# Nanobody design against an acetolactate synthase-like protein

The target is a thiamine pyrophosphate-dependent acetolactate synthase large subunit-like protein from Actinomycetota.

Target sequence: MRRAVLAQTIAELAPEHVVLTSLGTAGRAWRDHGGPNPTFYGSDPMGAAPGLALGAALARPDLEFLLLEGDGDLVMNLGSLLAVADATPANLRVIVFDNGRYETGGGQPLAAAGRADLAAIAAGAGWPAVRRLDRAASREEIRAAVGELLATPSGPALLVAEVDQEASPYGGPGEHSGAEARVIFQQELARWEATRTGMR

Starting nanobody binder, numbered sequentially along the chain: QVQLQESGGGLVQAGGSLRLSCAASGSTSIIKATGWYRQAPGKEREFVAGINILDITLYADSVKGRFTISRDNDTVYLQMNSLKPEDTAVYYCAAGRSLRMNWEAFYKYWGQGTQVTVSS

The predicted pose of the binder on its target:
């Protein structure tokens, strides 16, 4: 499927989630086609995104968290799947944008491309809810799969979505440094929380 | 601004049936899920059933196979069959902006409740 379609579907179905993205094209797709959600756009290092999302979910059990993960970022630290499963964060959902390439390296083929089953790896790591979404999925199938992931009564839960190998919009480091990205995210979250409280 | 109104509560003998209704009004397009909660005297409020805008349903284990949730436009129904005395409670309709149905903190809008009493 196109990354834009997946990002648009997530934005429709998840208006109340705090979003984290890994470094790469998942974060770009969310920036270009996503919602107004408070979002942390990951930069460096690669392989850190699941651990950061876990830390956020444990620190804020009153919020729902959605990690938009790249297959390259996940493969760089598969051990993070064990840590997340062990901690059992009920408020964490993960969508893997799986294209079989290192998107930050100019779209180079991933070393395990076509052989690694990331959904099976997550299930084997003890994740209670793991689903797949085929590259040829219709808009209705995409909407149903994202909806089922978000509606899962507990967590952690994972969706591996096969996305098209598009020309990468990423041409270098993230838009902001890690420190800048953190400050921007903290400010966005504070504003968003104040709005939610004031809506009472 | 969303307002919810429950109806269909009442007194019924054990083994009987009731159908609860939850009518939503106002800015109903923001609703992603609608759920039923219940509270018996001296107990914590508990999740009963939920339905979201994708017609995905969730039931508490205590009501599976006896209760059926459905929706039609801005109205959500709870068909309660094979009622037991332990089903006696005030039943609340709730609406939220998350597709996840069993997380009470994300239900922002609540009805006033309707009493269900199941006699022996």
């Amino acid at each position: 499927m196109r990354r834009a379609v997946l990002a648009q579907t997530i934005a429709e179905l998840a208006p109340e989630h705090v979003v984290l993205t890994s470094l790469g094209t998942a974060g770009r797709a969310w920036r270009d086609h996503g919602g107004p959600n408070p979002t942390f756009y990951g930069s460096d290092p690669m392989g850190a995104a699941p651990g950061l999302a876990l830390g956020a979910a444990l620190a804020r059990p009153d919020l729902e968290f959605l990690l938009l993960e790249g297959d390259g970022d996940l493969v760089m630290n598969l051990g993070s799947l064990l840590a997340v499963a062990d901690a059992t964060p009920a408020n964490l959902r993960v969508i893997v944008f799986d294209n079989g390439r290192y998107e930050t390296g100019g779209g180079q083929p991933l070393a395990a491309a076509g052989r690694a089953d990331l959904a099976a790896i997550a299930a084997g790591a003890g994740w209670p809810a793991v689903r797949r979404l085929d590259r040829a999925a219709s808009r209705e199938e995409i909407r149903a799969a994202v909806g089922e992931l978000l509606a899962t009564p507990s967590g952690p839960a994972l969706l591996v979505a096969e996305v098209d190998q598009e020309a990468s919009p990423y041409g270098g480091p993230g838009e902001h440094s890690g420190a800048e990205a953190r400050v921007i995210f903290q400010q966005e979250l504070a504003r968003w929380e104040a709005t939610r409280t004031g809506m009472r | 601004q969303v307002q919810l109104q429950e109806s269909g509560g009442g007194l019924v003998q054990a083994g009987g049936s009731l159908r609860l209704s939850c009518a939503a009004s106002g800015s109903t397009s923001i609703i992603k899920a609608t759920g039923w909660y219940r509270q018996a005297p001296g107990k914590e409020r508990e999740f009963v059933a939920g339905i979201n805008i994708l017609d995905i349903t969730l039931y508490a284990d205590s009501v599976k196979g006896r209760f059926t949730i459905s929706r039609d436009n801005d109205t959500v129904y709870l068909q309660m069959n094979s009622l037991k005395p332990e089903d006696t409670a005030v039943y609340y309709c709730a609406a939220g902006r998350s597709l996840r149905m069993n997380w009470e903190a994300f239900y922002k809008y609540w009805g006033q409740g309707t009493q269900v009493t199941v006699s022996s």

All structures and binding outcomes here are computed predictions, not laboratory measurements.

## CDR2 and CDR3 along the target's helices and loops

Problem: Is the binder mutation Ile53Tyr predicted to raise, lower or preserve binding?

Solution: Lower it, sharply. Ile53, in CDR2, only grazes target Arg143, and with tyrosine no reliable complex emerges. So slight a contact hardly explains the loss, but the larger ring may not fit.

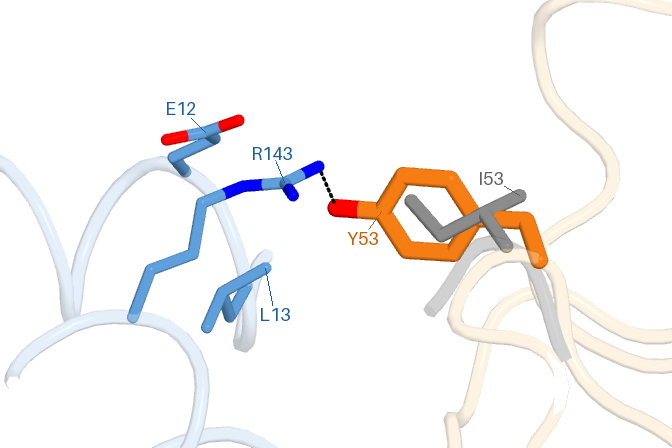
Ile53Tyr near target Glu12, Leu13 and Arg143, with the old side chain gray, the new one orange and target residues blue. Here and below, any dashes link polar atoms that lie close in one sampled model; some don't hold up in repeat predictions, and the text doesn't count them.

Problem: Does Leu54Met reduce the binder's predicted affinity?

Solution: No, it leaves it about the same. Leu54, in CDR2, rests against target Leu13 and Gly147. Methionine lies against target Arg143 instead, and binder Phe106 picks up target Asp62. One hydrophobic contact seems to substitute for another, and the baseline, the best design so far, keeps leucine.

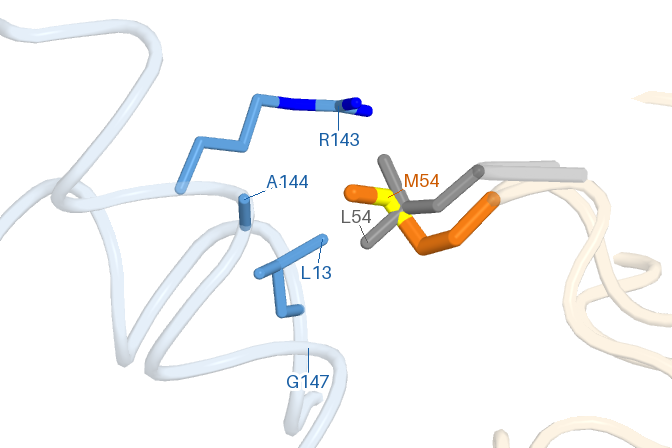
Leu54Met with target Leu13, Arg143 and Gly147.

Problem: Could you say whether Ser98Gln is likely to hurt the interaction?

Solution: Yes, it likely hurts it badly. Ser98, in CDR3, hydrogen-bonds to Glu64 on a target strand. Glutamine can donate hydrogen bonds too, yet the variant finds no dependable binding position, perhaps because the side chain is too long.

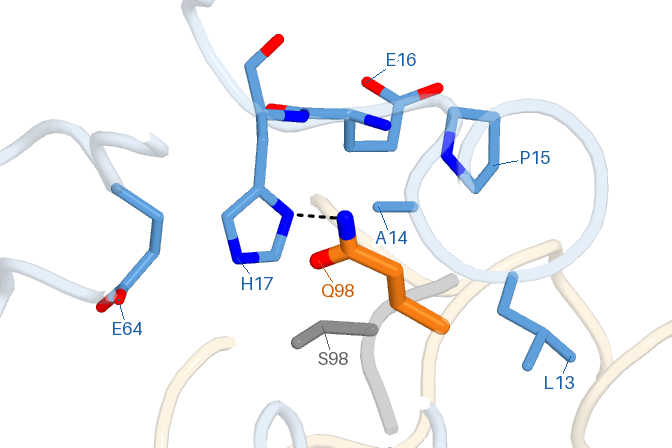
Ser98Gln with target Glu16, His17 and Glu64.

Problem: How does the Trp103Phe variant stack up against the baseline on predicted binding?

Solution: Ahead of it, so it becomes the baseline. Trp103, in CDR3, touches target Pro61 and Asn91, whereas phenylalanine lies against Asp62. Binder Arg100 loses its hydrogen bond to the backbone of target Ala90. The contacts alone do not explain the gain, though the smaller ring may sit more easily against these loops.

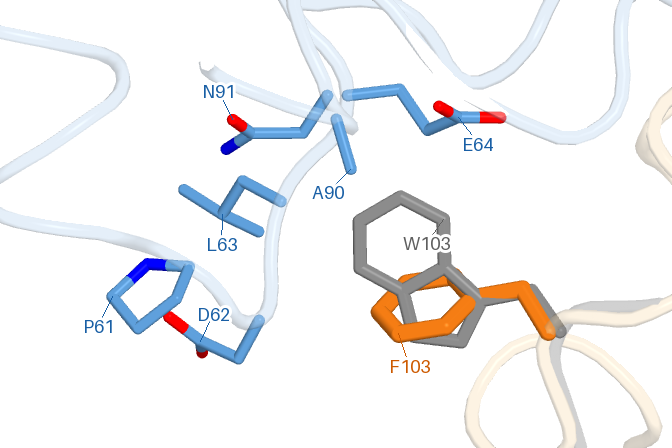
Trp103Phe with target Pro61, Asp62 and Asn91.

Problem: Indicate whether Ile56Ala raises, lowers or preserves modelled binding.

Solution: It lowers it greatly. Ile56, in CDR2, covers Glu148 and Ala151 on a target helix, and with alanine the complex cannot be placed with confidence. A lone methyl group probably leaves too much of that surface uncovered.

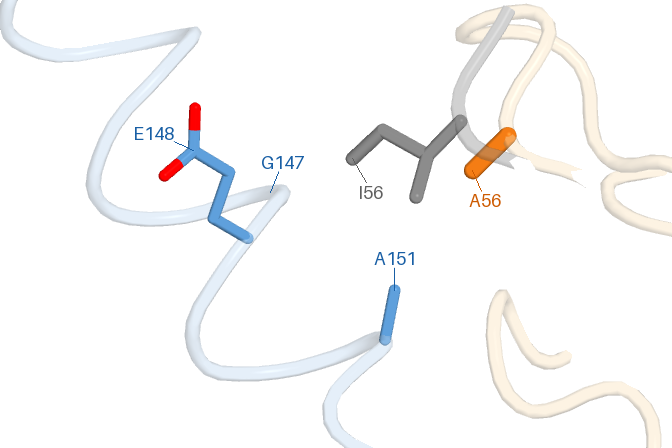
Ile56Ala with target Gly147, Glu148 and Ala151.

Problem: Is Phe106Arg expected to reduce affinity?

Solution: No, it raises it, and Arg106 joins Phe103 in the baseline. Phe106, in CDR3, lies against target Leu63 and Glu64. Arginine keeps the Glu64 contact, forms a salt bridge with Glu16 and hydrogen-bonds to the Asp62 backbone. A positive side chain plausibly suits this acidic patch, despite target Arg196 nearby. Meanwhile, binder Arg100 loses its salt bridge to target Glu64 but settles against Ala90 and regains that backbone hydrogen bond.

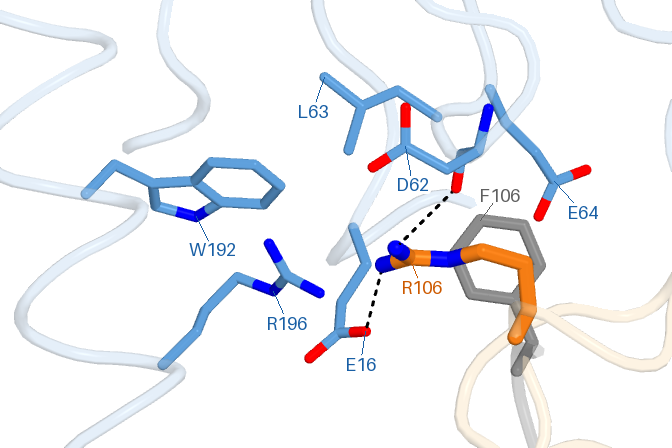
Phe106Arg with target Glu16, Asp62, Leu63, Glu64 and Arg196.

## CDR3 around target Pro153 and Glu64

Problem: Could you tell me whether Asn102Val is likely to hurt the interaction?

Solution: Yes, it likely does serious harm. Binder Asn102 rests on target Pro153 and hydrogen-bonds to its backbone. Valine yields no credible complex. It is similar in size but nonpolar and branched close to the backbone, and either feature could be the trouble.

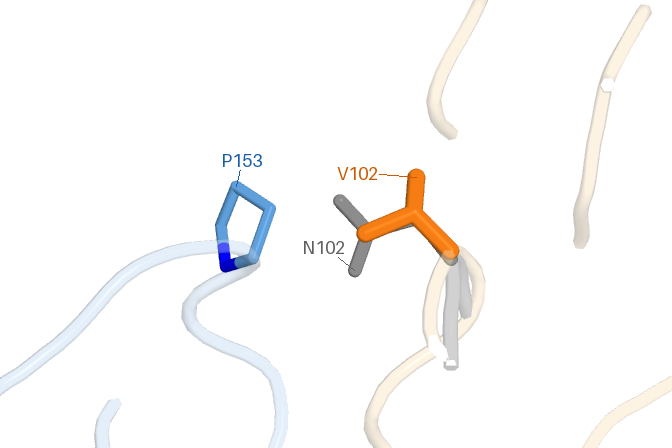
Asn102Val beside target Pro153.

Problem: How does Asn102Gly compare with the baseline on computed binding?

Solution: Far behind it. Glycine makes no lasting target contact. Binder Arg100 now leans on Pro153, but three other links vanish: binder Lys32 to target Glu12, binder Phe103 to target Asp62, and binder Arg106 to target Glu16. Such scattered losses suggest that the side chain at 102 helps hold the binder in position.

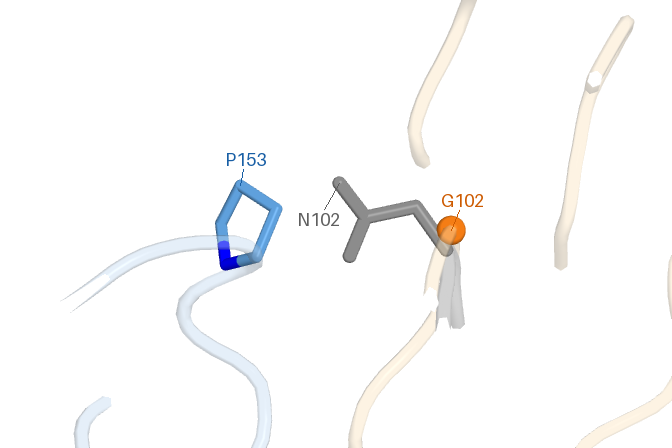
Asn102Gly beside target Pro153.

Problem: Does Asn102Met raise, lower or preserve predicted binding?

Solution: It lowers it steeply. Asparagine's contacts with target Pro153 give way to an uncertain binding position. Methionine could in principle pack against a proline ring, so its length or lack of polarity may be at fault.

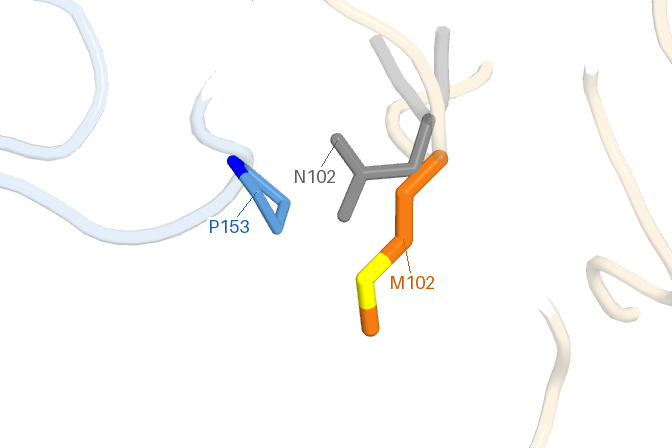
Asn102Met beside target Pro153.

Problem: Does Arg106His reduce the modelled affinity?

Solution: No, it leaves it roughly as is, and Arg106 stays. Histidine gives up the salt bridge to target Glu16 and the hydrogen bond to Asp62, but touches Glu16 and Glu64. Binder Arg100 and Ala105 gain contacts with target Glu64 and Asp62, respectively. These may compensate, and a full positive charge at 106 appears optional.

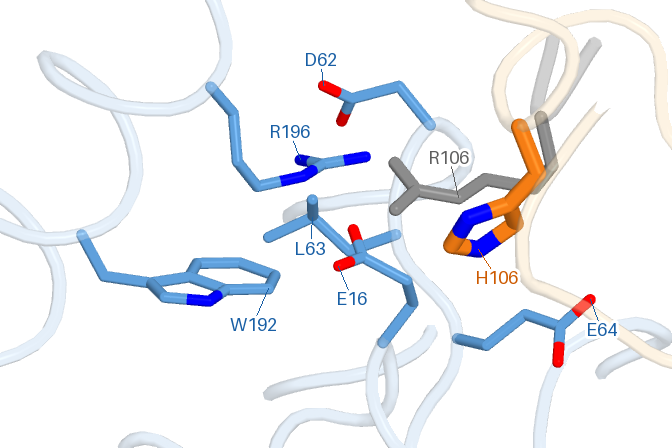
Arg106His with target Glu16, Asp62 and Glu64.

Problem: Would you say Asn102Arg is likely to hurt the interaction?

Solution: Yes, it likely hurts it severely, and no trustworthy complex forms. Arginine has hydrogen-bond donors to offer target Pro153, but it is charged and much longer than asparagine. Polarity alone does not seem to be enough here.

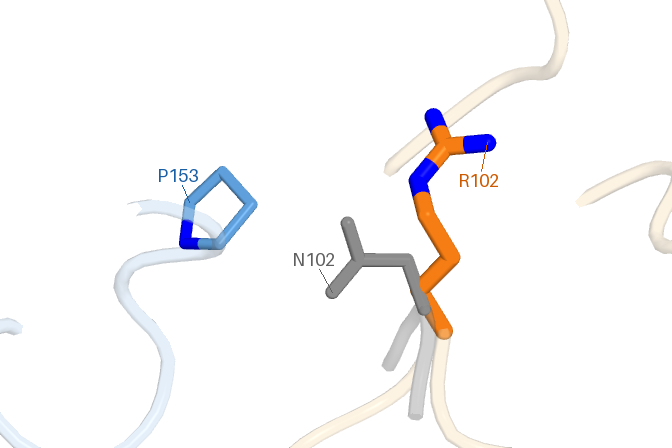
Asn102Arg beside target Pro153.

Problem: Where does Arg100Lys stand against the baseline on expected binding?

Solution: Far behind it. Binder Arg100 touches target Ala90 and hydrogen-bonds to the backbones of both Ala90 and Pro153, despite the like charge of target Arg93 nearby. Lysine keeps the charge, yet the variant has no well-defined binding position. Arginine's broad guanidinium group can probably span two loops in a way that a single amino group cannot.

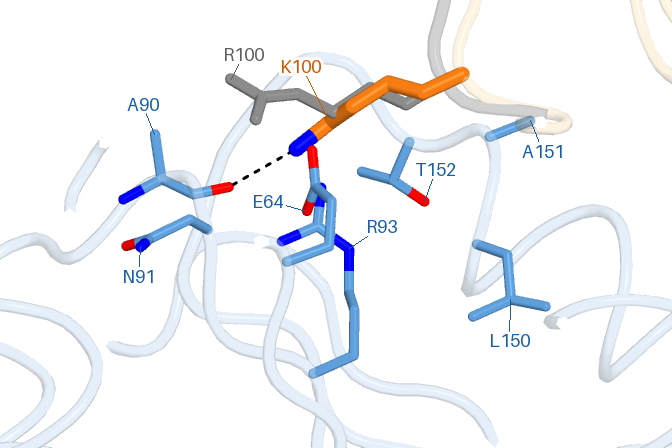
Arg100Lys with target Glu64, Ala90 and Arg93.

## The three CDRs around target Leu13 and across the interface

Problem: Indicate whether Ile53Trp is predicted to raise, lower or preserve binding.

Solution: It lowers it by a wide margin. Isoleucine's faint touch on target Arg143 is replaced by no stable contact, and binder Ile56 loses target Ala151. With the tyrosine variant, this suggests that a large ring at 53 unsettles CDR2.

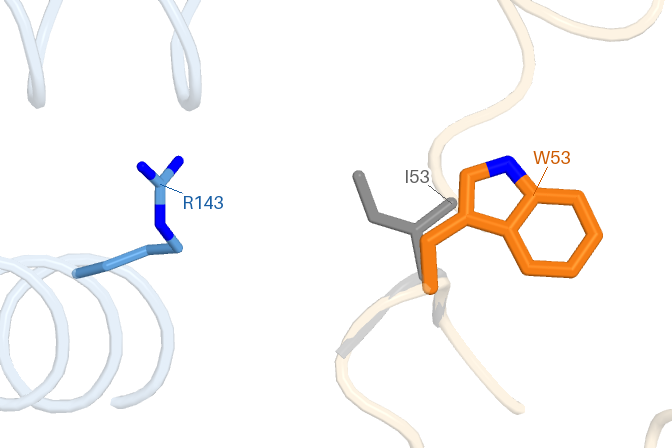
Ile53Trp near target Arg143.

Problem: Does Lys32Tyr reduce the computed affinity?

Solution: No, it raises it, and Tyr32 enters the baseline. Lys32, in CDR1, hydrogen-bonds to the backbone of target Glu12 and touches Pro15. Tyrosine does both and also reaches Leu13. The likely advantage is a ring that adds hydrophobic contact while still carrying a hydrogen-bond donor.

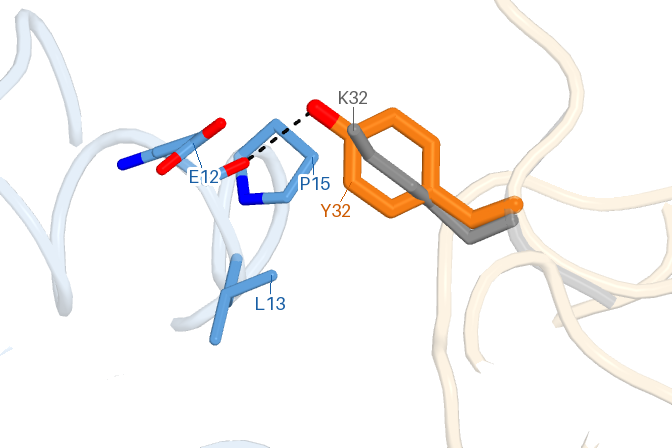
Lys32Tyr with target Glu12, Leu13 and Pro15.

Problem: Could you let me know whether Ser98Asn is likely to hurt the interaction?

Solution: No, it probably stays about the same, so Ser98 remains. Asparagine keeps the hydrogen bond to target Glu64 and also presses against that residue. Binder Arg100 gains a salt bridge to Glu64, while binder Arg106 loses contact with it. Since glutamine is only one carbon longer, the site seems to accept a donor only if it is short.

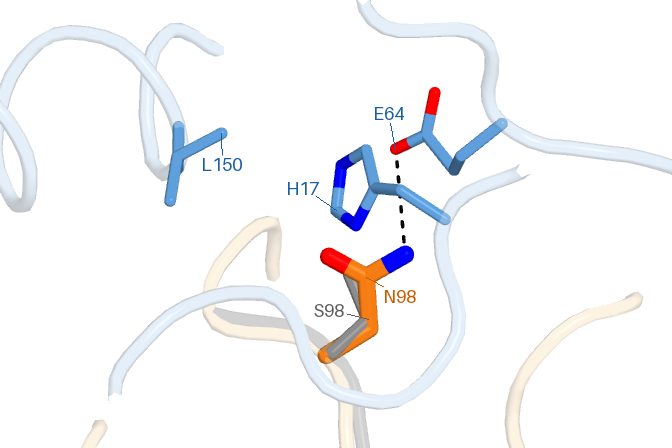
Ser98Asn with target His17, Glu64 and Leu150.

Problem: How does the Leu99Asn variant stack up against the baseline on modelled binding?

Solution: Far behind it. Leu99, in CDR3, nestles among target Leu13, Gly147, Leu150 and Ala151. Asparagine trades all that packing for a hydrogen bond to the Leu13 backbone, apparently a poor exchange in so hydrophobic a spot.

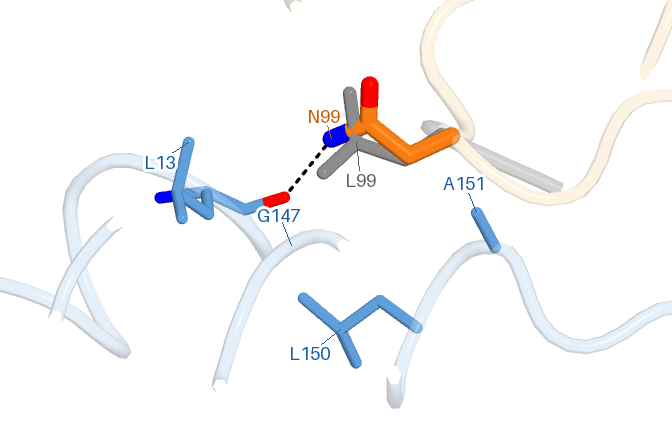
Leu99Asn with target Leu13, Gly147, Leu150 and Ala151.

Problem: Is Asn102Asp expected to raise, lower or preserve binding?

Solution: Preserve it, more or less, and the baseline keeps Asn102. Aspartate loses the hydrogen bond to target Pro153 but still rests on it, and binder Phe103 gains contact with target Asn91. That hydrogen bond therefore looks dispensable. What aspartate shares with asparagine, and valine, glycine, methionine and arginine lack, is a short side chain with a flat polar end.

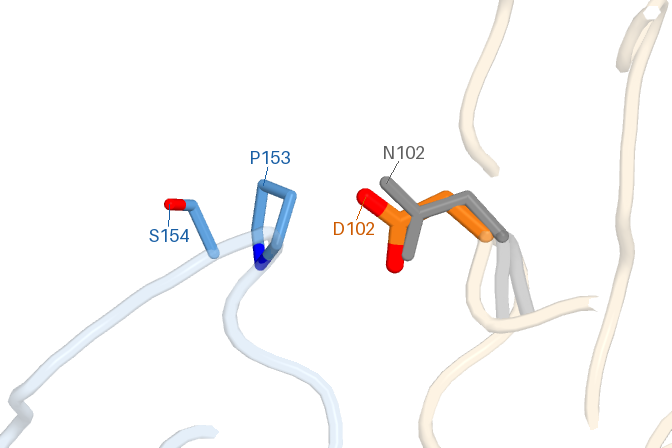
Asn102Asp with target Pro153 and Ser154.

Problem: Does Lys108Leu reduce the predicted affinity?

Solution: No, it is essentially unchanged, and Lys108 stays. Both side chains at this CDR3 position merely brush target Arg196, although binder Arg100 gains a contact with target Glu64. Removing a positive charge near an arginine might seem useful, but the position is probably too peripheral to matter.

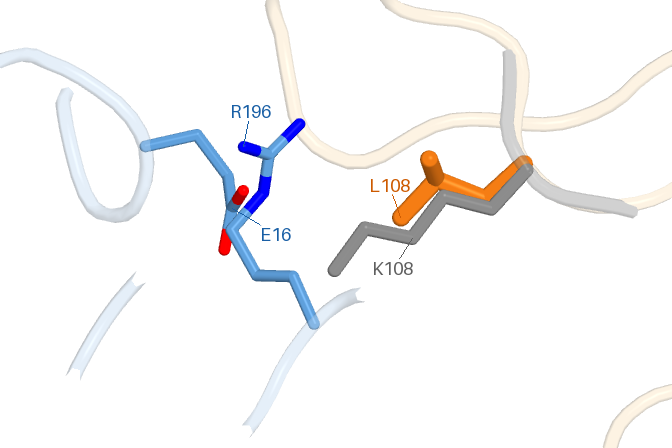
Lys108Leu with target Glu16 and Arg196.

## The whole interface

The best design overall carries Lys32Tyr/Trp103Phe/Phe106Arg. Its predicted binding is far better than that of the starting nanobody, and its interface is modelled with confidence.

Final sequence: QVQLQESGGGLVQAGGSLRLSCAASGSTSIIYATGWYRQAPGKEREFVAGINILDITLYADSVKGRFTISRDNDTVYLQMNSLKPEDTAVYYCAAGRSLRMNFEARYKYWGQGTQVTVSS

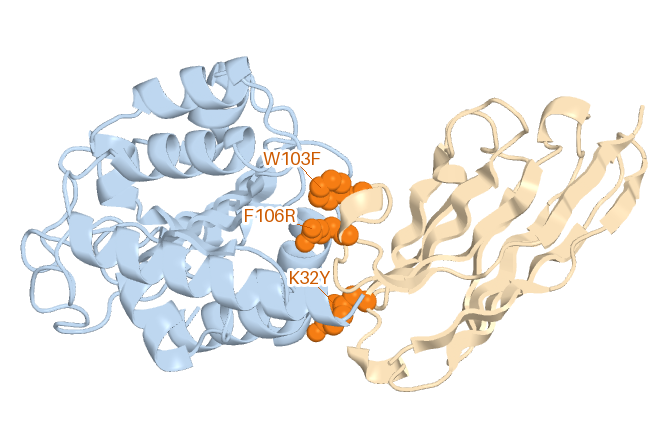
The final complex, with the target pale blue, the binder pale orange and the side chains that differ from the start as orange spheres.

On the target's helices, the predictions favor hydrophobic packing. Binder Leu99 sits among target Leu13, Gly147, Leu150 and Ala151, binder Ile56 covers target Glu148 and Ala151, and binder position 54 takes leucine or methionine. At binder position 32, they prefer tyrosine to lysine, pairing a backbone hydrogen bond to target Glu12 with ring contacts to Leu13 and Pro15.

At the acidic patch of target Glu16, Asp62 and Glu64, they favor a short donor at binder position 98, phenylalanine over tryptophan at 103, and arginine or histidine at 106. In the final model, binder Arg106 keeps its hydrogen bond to the Asp62 backbone, but only binder Arg97, which is never varied, forms a salt bridge with Glu16.

Around target Ala90 and Pro153, they favor arginine at binder position 100 for its backbone hydrogen bonds, and asparagine or aspartate at 102.

In the binder, the predictions argue against large rings at 53, alanine at 56, glutamine at 98, polar asparagine at 99, lysine at 100, and glycine, nonpolar or long side chains at 102.